Biochemist: The target is a RES domain-containing protein from Pseudomonadota, possibly just one domain of it.

Its sequence is: MLLWRLAGVDYAQVFDGGYGLRFNGRWNTIGHPVTYCATSPALCVLEKLVHIEDPSLLPDLVMIQYEGPDDLGMDIVAIEDLPDGWQRQEGMTQGLGDRWHEARPSPLLKVPSALLPLAQSPDRTIVINHTHPDTTKIALKGLWPFTLDSRLF

The starting minibinder, of 65 residues, is: QKKYKIYSKKEVRRFYHIFRSLFLKYGYTSFSKAFADKESAFFKELRKYMDEDAIDAIWVYLFDR

Structure prediction before any mutation:
Amino acid sequence: MLLWRLAGVDYAQVFDGGYGLRFNGRWNTIGHPVTYCATSPALCVLEKLVHIEDPSLLPDLVMIQYEGPDDLGMDIVAIEDLPDGWQRQEGMTQGLGDRWHEARPSPLLKVPSALLPLAQSPDRTIVINHTHPDTTKIALKGLWPFTLDSRLF
Amino acid sequence: QKKYKIYSKKEVRRFYHIFRSLFLKYGYTSFSKAFADKESAFFKELRKYMDEDAIDAIWVYLFDR
């Protein structure tokens, strides 16, 4: 299976979940080494766009492709299992992610994207648990310098 | 063990606006060039407004995400 990440060039070779150690995400609290990936590079672009504070001053980015075995363990959160308004309830989604991370049932958690919250869409966020032993089966497959088209702003 | 100060997303955004103002004041057009010399006049002035944990937090929050 393929996983995609869009990151600053200085972080392209880093695969240790360092963001989750220092910041809350939608599916983690601080202190949980996780990496957020997407099922497609297009979703990576959308996720980056909503976090850009200043489009006149863009970082140097790299599109990163990871590959894992097709049988790599994965837990799934379906949008149908989430309460209405879940996108505004980060305490609840963080609780789900932390319980998954701490129990370590799988290296991967597949969750709905808050940007594309559609049950019929194939687009998903993939959270990687860096404390799970099977996470080492995920390999770097490709790296490409990536520039956000100016028409996106 | 080294302790890191944790800043909220709102605090990091506020630090970024100060960072950006000084970045432009010193005539930089590239983050890589600005960070190449951490003993520059730019960095010396930047440190009057924020500590190293805040500077690192700007990078992680804005660029590693």

What is the site like?

Structural biologist: The target offers aromatic and aliphatic surfaces, including Tyr11, Tyr19, Phe23, Leu57 and Pro59, among charged residues such as Arg5, Arg22, Glu53 and Asp54. All structures and binding outcomes here are computed predictions, with nothing measured.

Biochemist: What does Leu24→His do in the binder's first helix?

Structural biologist: It is predicted to be tolerated. Leucine has no steady partner, while histidine hydrogen-bonds to target Asp54. Other contacts come and go with no net benefit, so the parent sequence, meaning the best design so far, stays as it is.

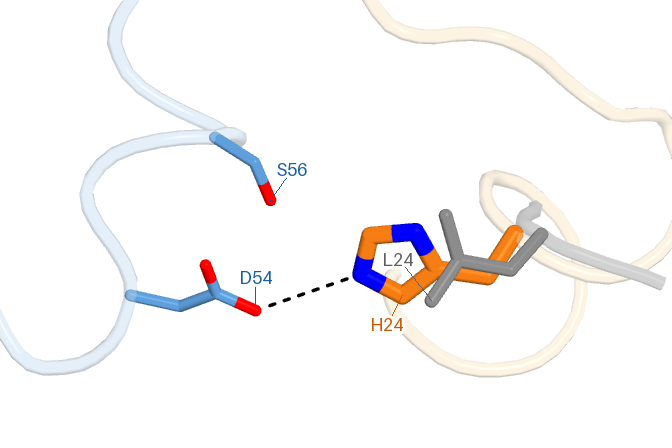
Leu24→His beside target Asp54 and Ser56, with the old side chain gray, the new one orange and target residues blue. Dashes in these pictures mark polar contacts in a single prediction; a bond that most other predictions lack is treated as absent in the text.

Biochemist: And Ala57→Asp, in the fourth helix?

Structural biologist: That variant ranks lower. Alanine grazes target Phe23, and a carboxylate may be poorly suited beside that ring. The variant has no reliable modelled placement, though, so its contacts can't confirm this.

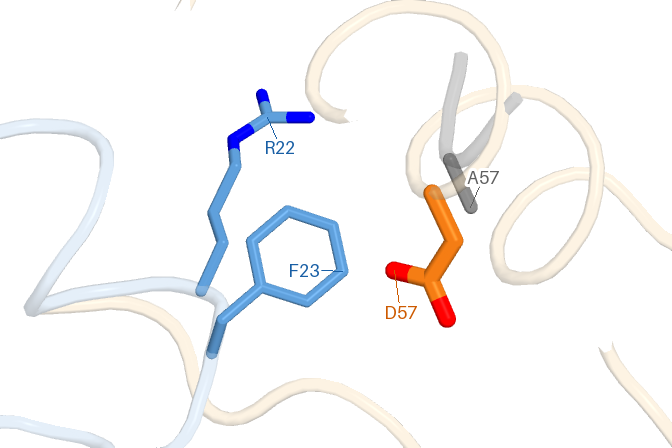
Ala57→Asp with target Arg22 and Phe23.

Biochemist: How does Lys9→Leu fare in the first helix?

Structural biologist: Predicted affinity is about the same. Lysine only brushes target Asn24 and leucine finds no lasting contact, which suggests a peripheral position.

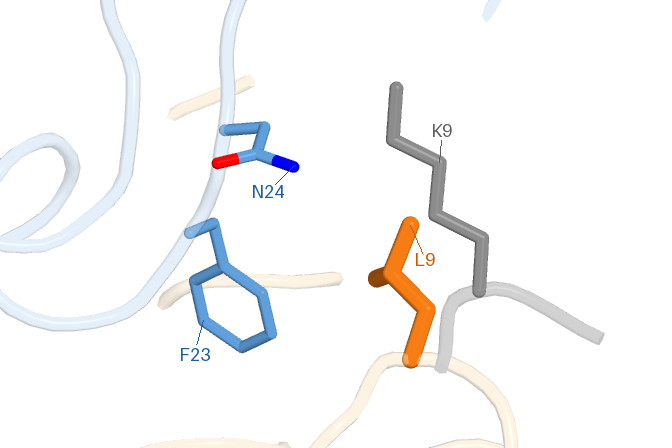
Lys9→Leu with target Phe23 and Asn24.

Biochemist: What about Phe31→Val, in the second helix?

Structural biologist: It is predicted to bind far more tightly and becomes the parent sequence. Phenylalanine lies against target Leu57, Leu58 and Pro59, whereas valine keeps only Leu57. Meanwhile binder Tyr4 reaches target Asp16 and Gly18. The smaller side chain may let the binder settle differently, but the local contacts alone don't explain the gain.

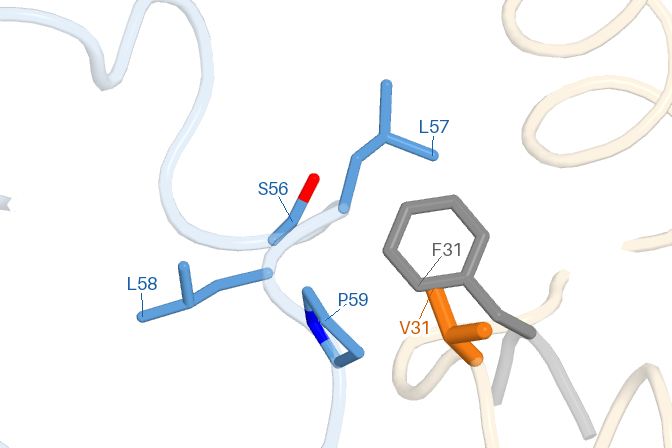
Phe31→Val with target Leu57, Leu58 and Pro59.

Biochemist: And Phe63→Tyr, in the fourth helix?

Structural biologist: The ranking hardly moves, so phenylalanine stays. Both residues rest on target Leu58 and Pro59 and hydrogen-bond through their backbone to target Lys48. The hydroxyl appears to add nothing.

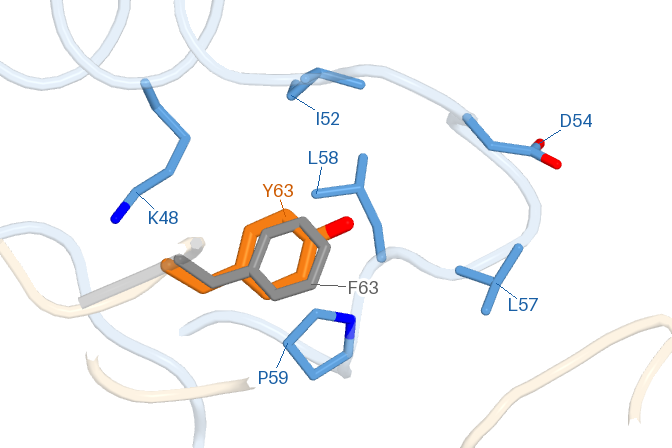
Phe63→Tyr with target Lys48, Leu58 and Pro59.

Biochemist: What happens with Tyr16→Met, in the first helix?

Structural biologist: The modelled interaction gets weaker. Tyrosine sits against target Leu57, which methionine scarcely reaches, and binder Tyr4 loses its contacts with target Asp16 and Gly18. A broad ring probably covers the leucine better than a flexible chain.

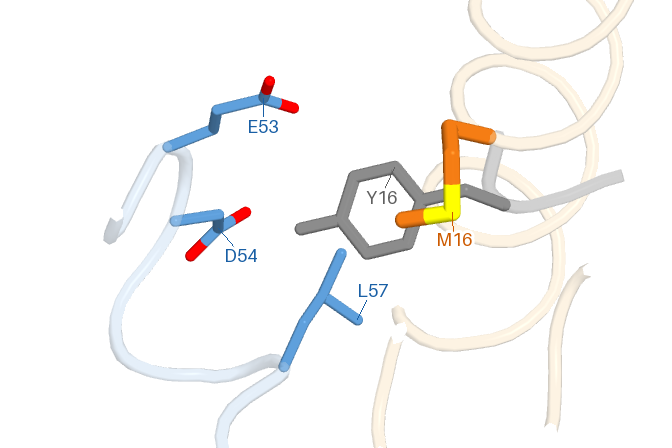
Tyr16→Met with target Glu53, Asp54 and Leu57.

Biochemist: And Arg65→Ala, at the binder's C-terminus?

Structural biologist: This substitution is predicted to be damaging. Arginine lies along target Tyr19 and His51 and hydrogen-bonds to the histidine. Alanine keeps Tyr19 and makes a backbone hydrogen bond to target Lys48, but seems too short to reach His51.

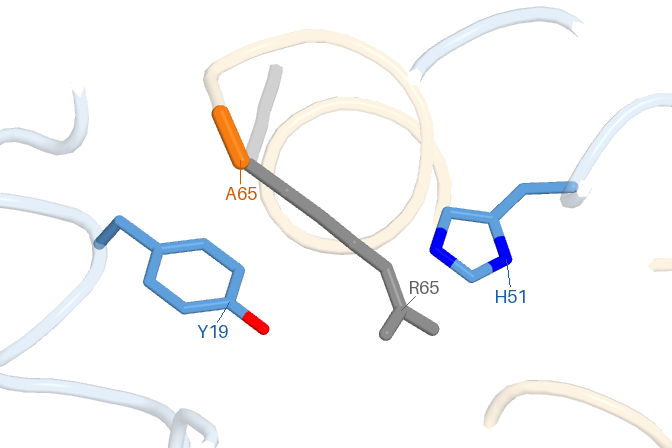
Arg65→Ala with target Tyr19 and His51.

Biochemist: What about Arg65→Val?

Structural biologist: Predicted affinity is lower than for the parent sequence. Valine touches target Tyr19 and Tyr36, but that nonpolar contact apparently can't replace arginine's hold on His51.

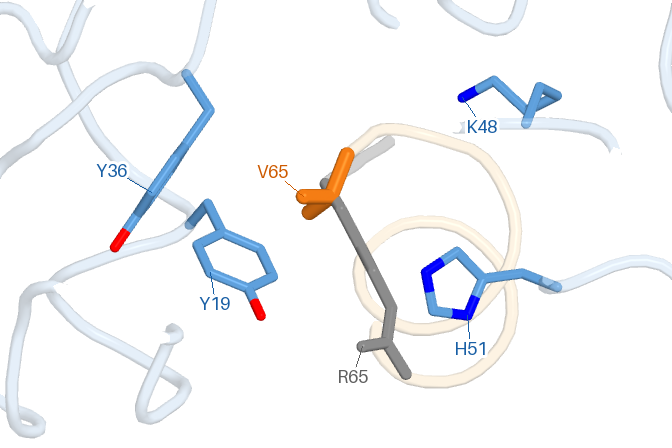
Arg65→Val with target Tyr19, Tyr36 and His51.

Biochemist: And Arg65→Thr?

Structural biologist: It ranks far lower. Threonine retains target Tyr19 and loses His51, so a short polar group seems a poor stand-in for arginine. The contacts don't explain why the drop is so large.

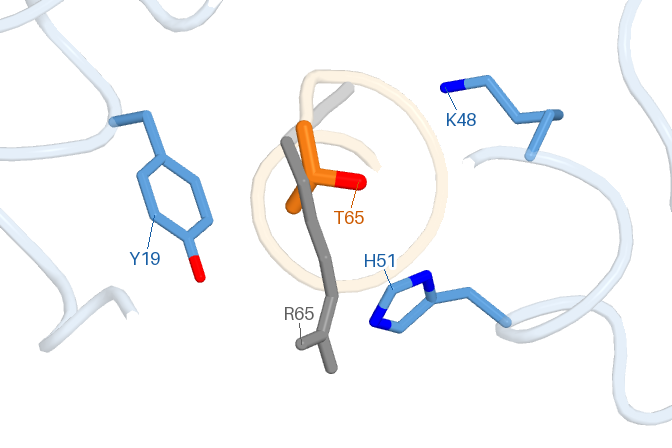
Arg65→Thr with target Tyr19, Lys48 and His51.

Biochemist: How does Asp56→Thr fare in the fourth helix?

Structural biologist: It is predicted to bind much more weakly. Aspartate forms a salt bridge with target Arg22 and a hydrogen bond to target Tyr11. Neutral threonine merely leans on Arg22, so the loss of both polar links is the likely cause.

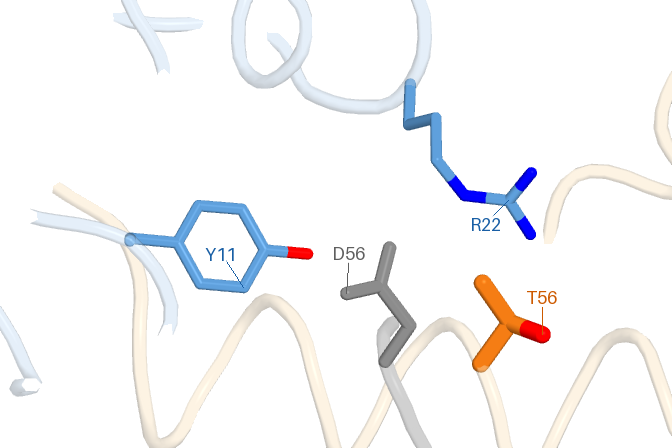
Asp56→Thr with target Tyr11 and Arg22.

Biochemist: Back at the terminus, what does Arg65→Phe do?

Structural biologist: The modelled interaction gets much weaker. The ring gives up target Tyr19 and His51 and only skims target Arg5. Bulk alone seems insufficient where arginine combines reach with hydrogen bonding.

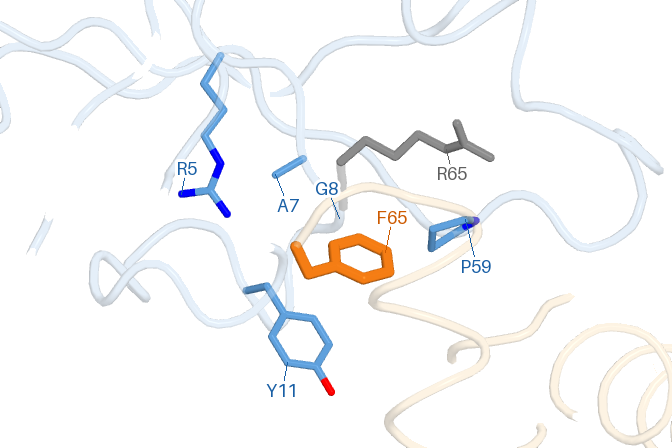
Arg65→Phe with target Arg5, Tyr11 and Pro59, the old binder laid onto the new pose.

Biochemist: And Phe63→Leu?

Structural biologist: That is predicted to be advantageous, and it joins Val31 in the parent sequence. Leucine keeps target Pro59 but trades Leu58 and Lys48 for Gly8, Asp10 and Tyr11, with a backbone-to-backbone hydrogen bond to Gly8. It may fit there better than either aromatic ring. Binder Tyr4 loses target Asp16 and Gly18, as it does in the weaker variants at positions 16, 56 and 65, so that loss alone is unlikely to explain their decline.

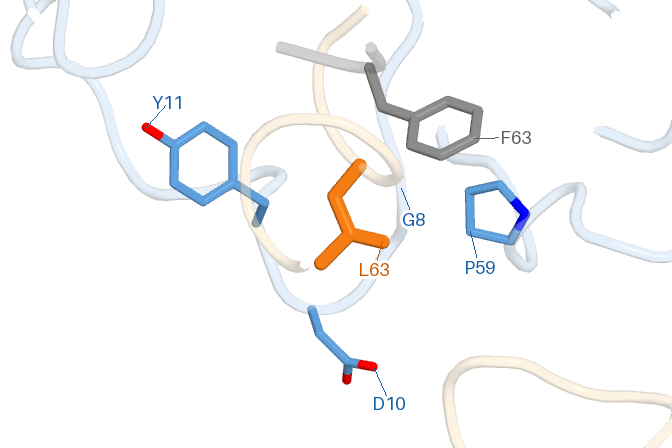
Phe63→Leu with target Gly8, Asp10, Tyr11 and Pro59, the old binder laid onto the new pose.

Biochemist: What about Arg20→Tyr, in the first helix?

Structural biologist: Predicted affinity is far lower. Arginine forms a salt bridge with target Asp54 and lies against target Leu57. Tyrosine lacks the charge for that pairing, though this variant's placement is too uncertain to assign contacts.

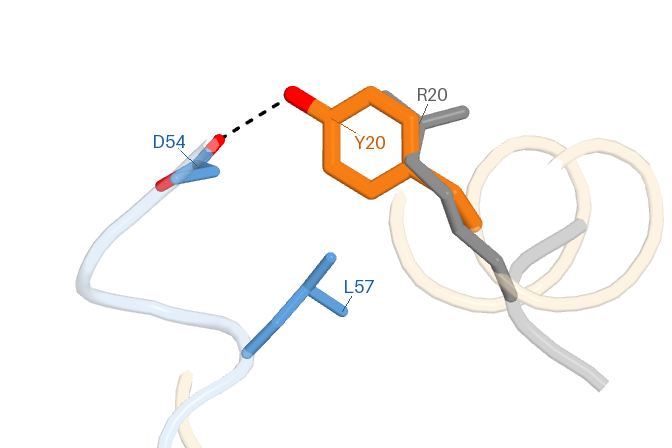
Arg20→Tyr with target Asp54 and Leu57.

Biochemist: And Arg20→Ser?

Structural biologist: It is predicted to be severely damaging. Serine loses the bridge to target Asp54 and hardly reaches Leu57, presumably for want of both charge and length.

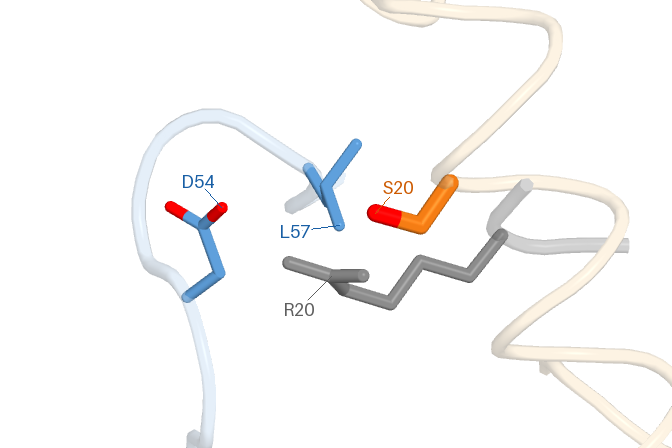
Arg20→Ser with target Asp54 and Leu57.

Biochemist: How about Arg20→Trp?

Structural biologist: This variant also ranks far lower, with no dependable bound arrangement to inspect. Since small and large neutral replacements all suffer, arginine's pairing with target Asp54 looks important.

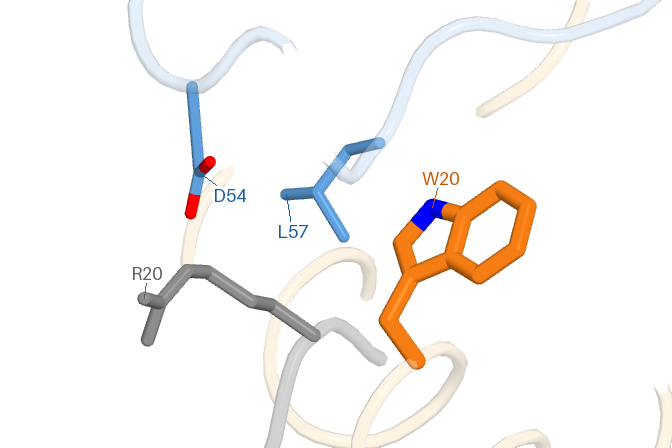
Arg20→Trp with target Asp54 and Leu57.

Biochemist: What does Val60→Ile do in the fourth helix?

Structural biologist: It is predicted to be tolerated, but isn't carried forward. Valine nestles among target Tyr11, Tyr19, Arg22 and Phe23, and isoleucine keeps all but Phe23. There seems to be room for the extra carbon, without any reward.

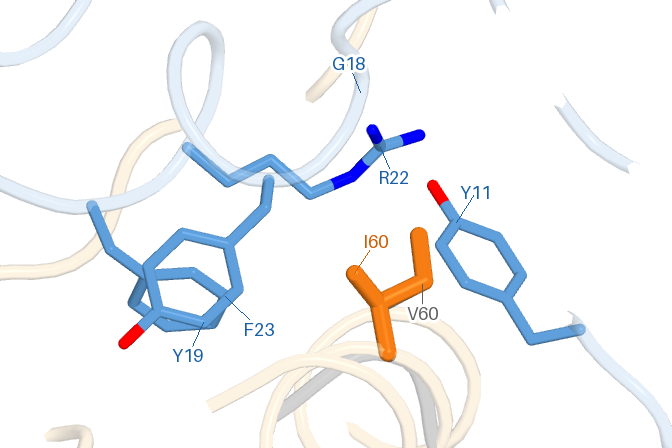
Val60→Ile with target Tyr11, Tyr19, Arg22 and Phe23.

Biochemist: And Ala57→His?

Structural biologist: The modelled interaction gets much stronger, and this becomes the parent sequence. Where alanine only grazes target Phe23, histidine rests against both Phe23 and Arg22. Binder Tyr4 also gains a hydrogen bond to that arginine. A largely neutral ring plausibly fills space that alanine leaves open, without the cost of burying aspartate's charge.

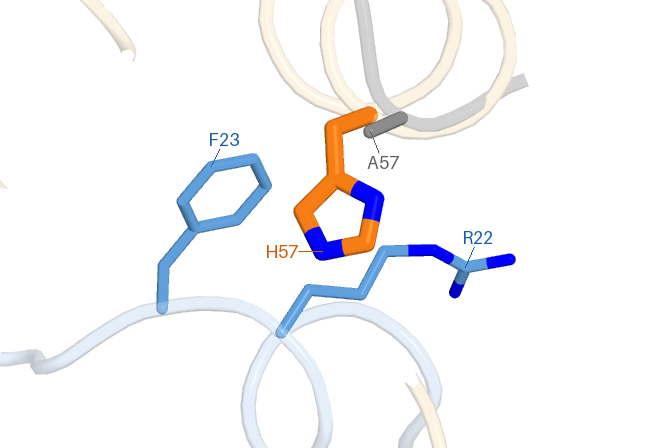
Ala57→His with target Arg22 and Phe23.

Biochemist: What about Trp59→Lys, in the same helix?

Structural biologist: It is predicted to bind more weakly. Tryptophan covers target Asp10 and Tyr11, while lysine keeps only Tyr11 and forms no salt bridge with the aspartate. Binder Val31 also loses target Pro59, and binder Leu63 its packing against target Gly8, so the broad indole may help seat this region.

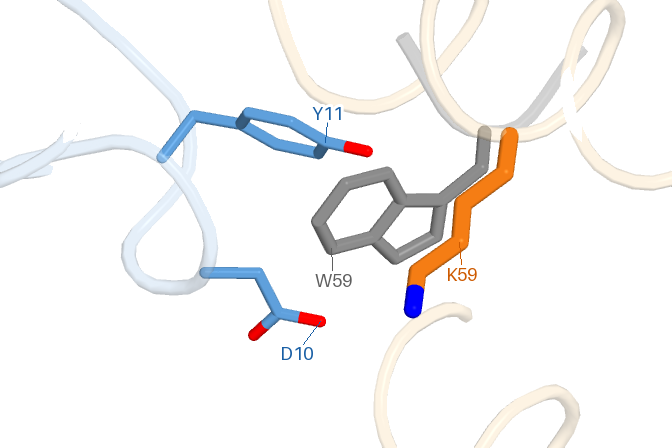
Trp59→Lys with target Asp10 and Tyr11.

Biochemist: And Arg13→Lys, in the first helix?

Structural biologist: Predicted affinity is essentially unchanged, and arginine stays. Its salt bridge with target Glu53 disappears and lysine finds no regular partner, so that bridge appears dispensable.

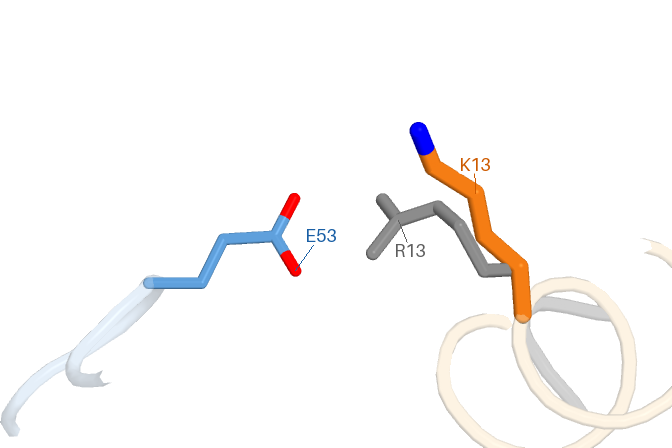
Arg13→Lys with target Glu53.

Biochemist: Which design ranks highest overall?

Structural biologist: The one carrying Phe31→Val + Ala57→His + Phe63→Leu, which is predicted to bind far more tightly than the start.

Its sequence is: QKKYKIYSKKEVRRFYHIFRSLFLKYGYTSVSKAFADKESAFFKELRKYMDEDAIDHIWVYLLDR

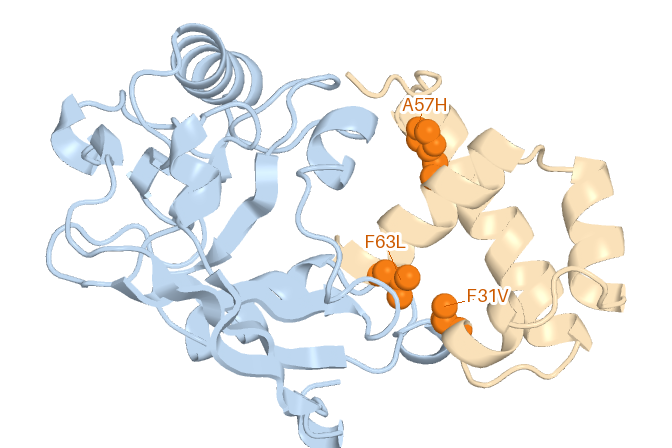
The final complex, with the target pale blue, the binder pale orange, and binder side chains Val31, His57 and Leu63 as orange spheres.

Biochemist: So what does this target want from a binder?

Structural biologist: The predictions favor a fourth helix fitted against target Tyr11, Tyr19, Arg22 and Phe23. On the binder, that means an acidic Asp56, a histidine ring at 57, a broad Trp59, valine or isoleucine at 60, and leucine over an aromatic at 63, followed by a long Arg65 reaching target His51. Around target Leu57, they favor the binder's aromatic Tyr16, compact Val31 and positive Arg20, which pairs with target Asp54.

They argue against removing the binder's charges at 20, 56 or 65, putting aspartate at 57, restoring phenylalanine at 31, or exchanging the rings at 16 and 59 for flexible chains. Binder positions 9, 13 and 24 look more forgiving, though each is judged on a single substitution.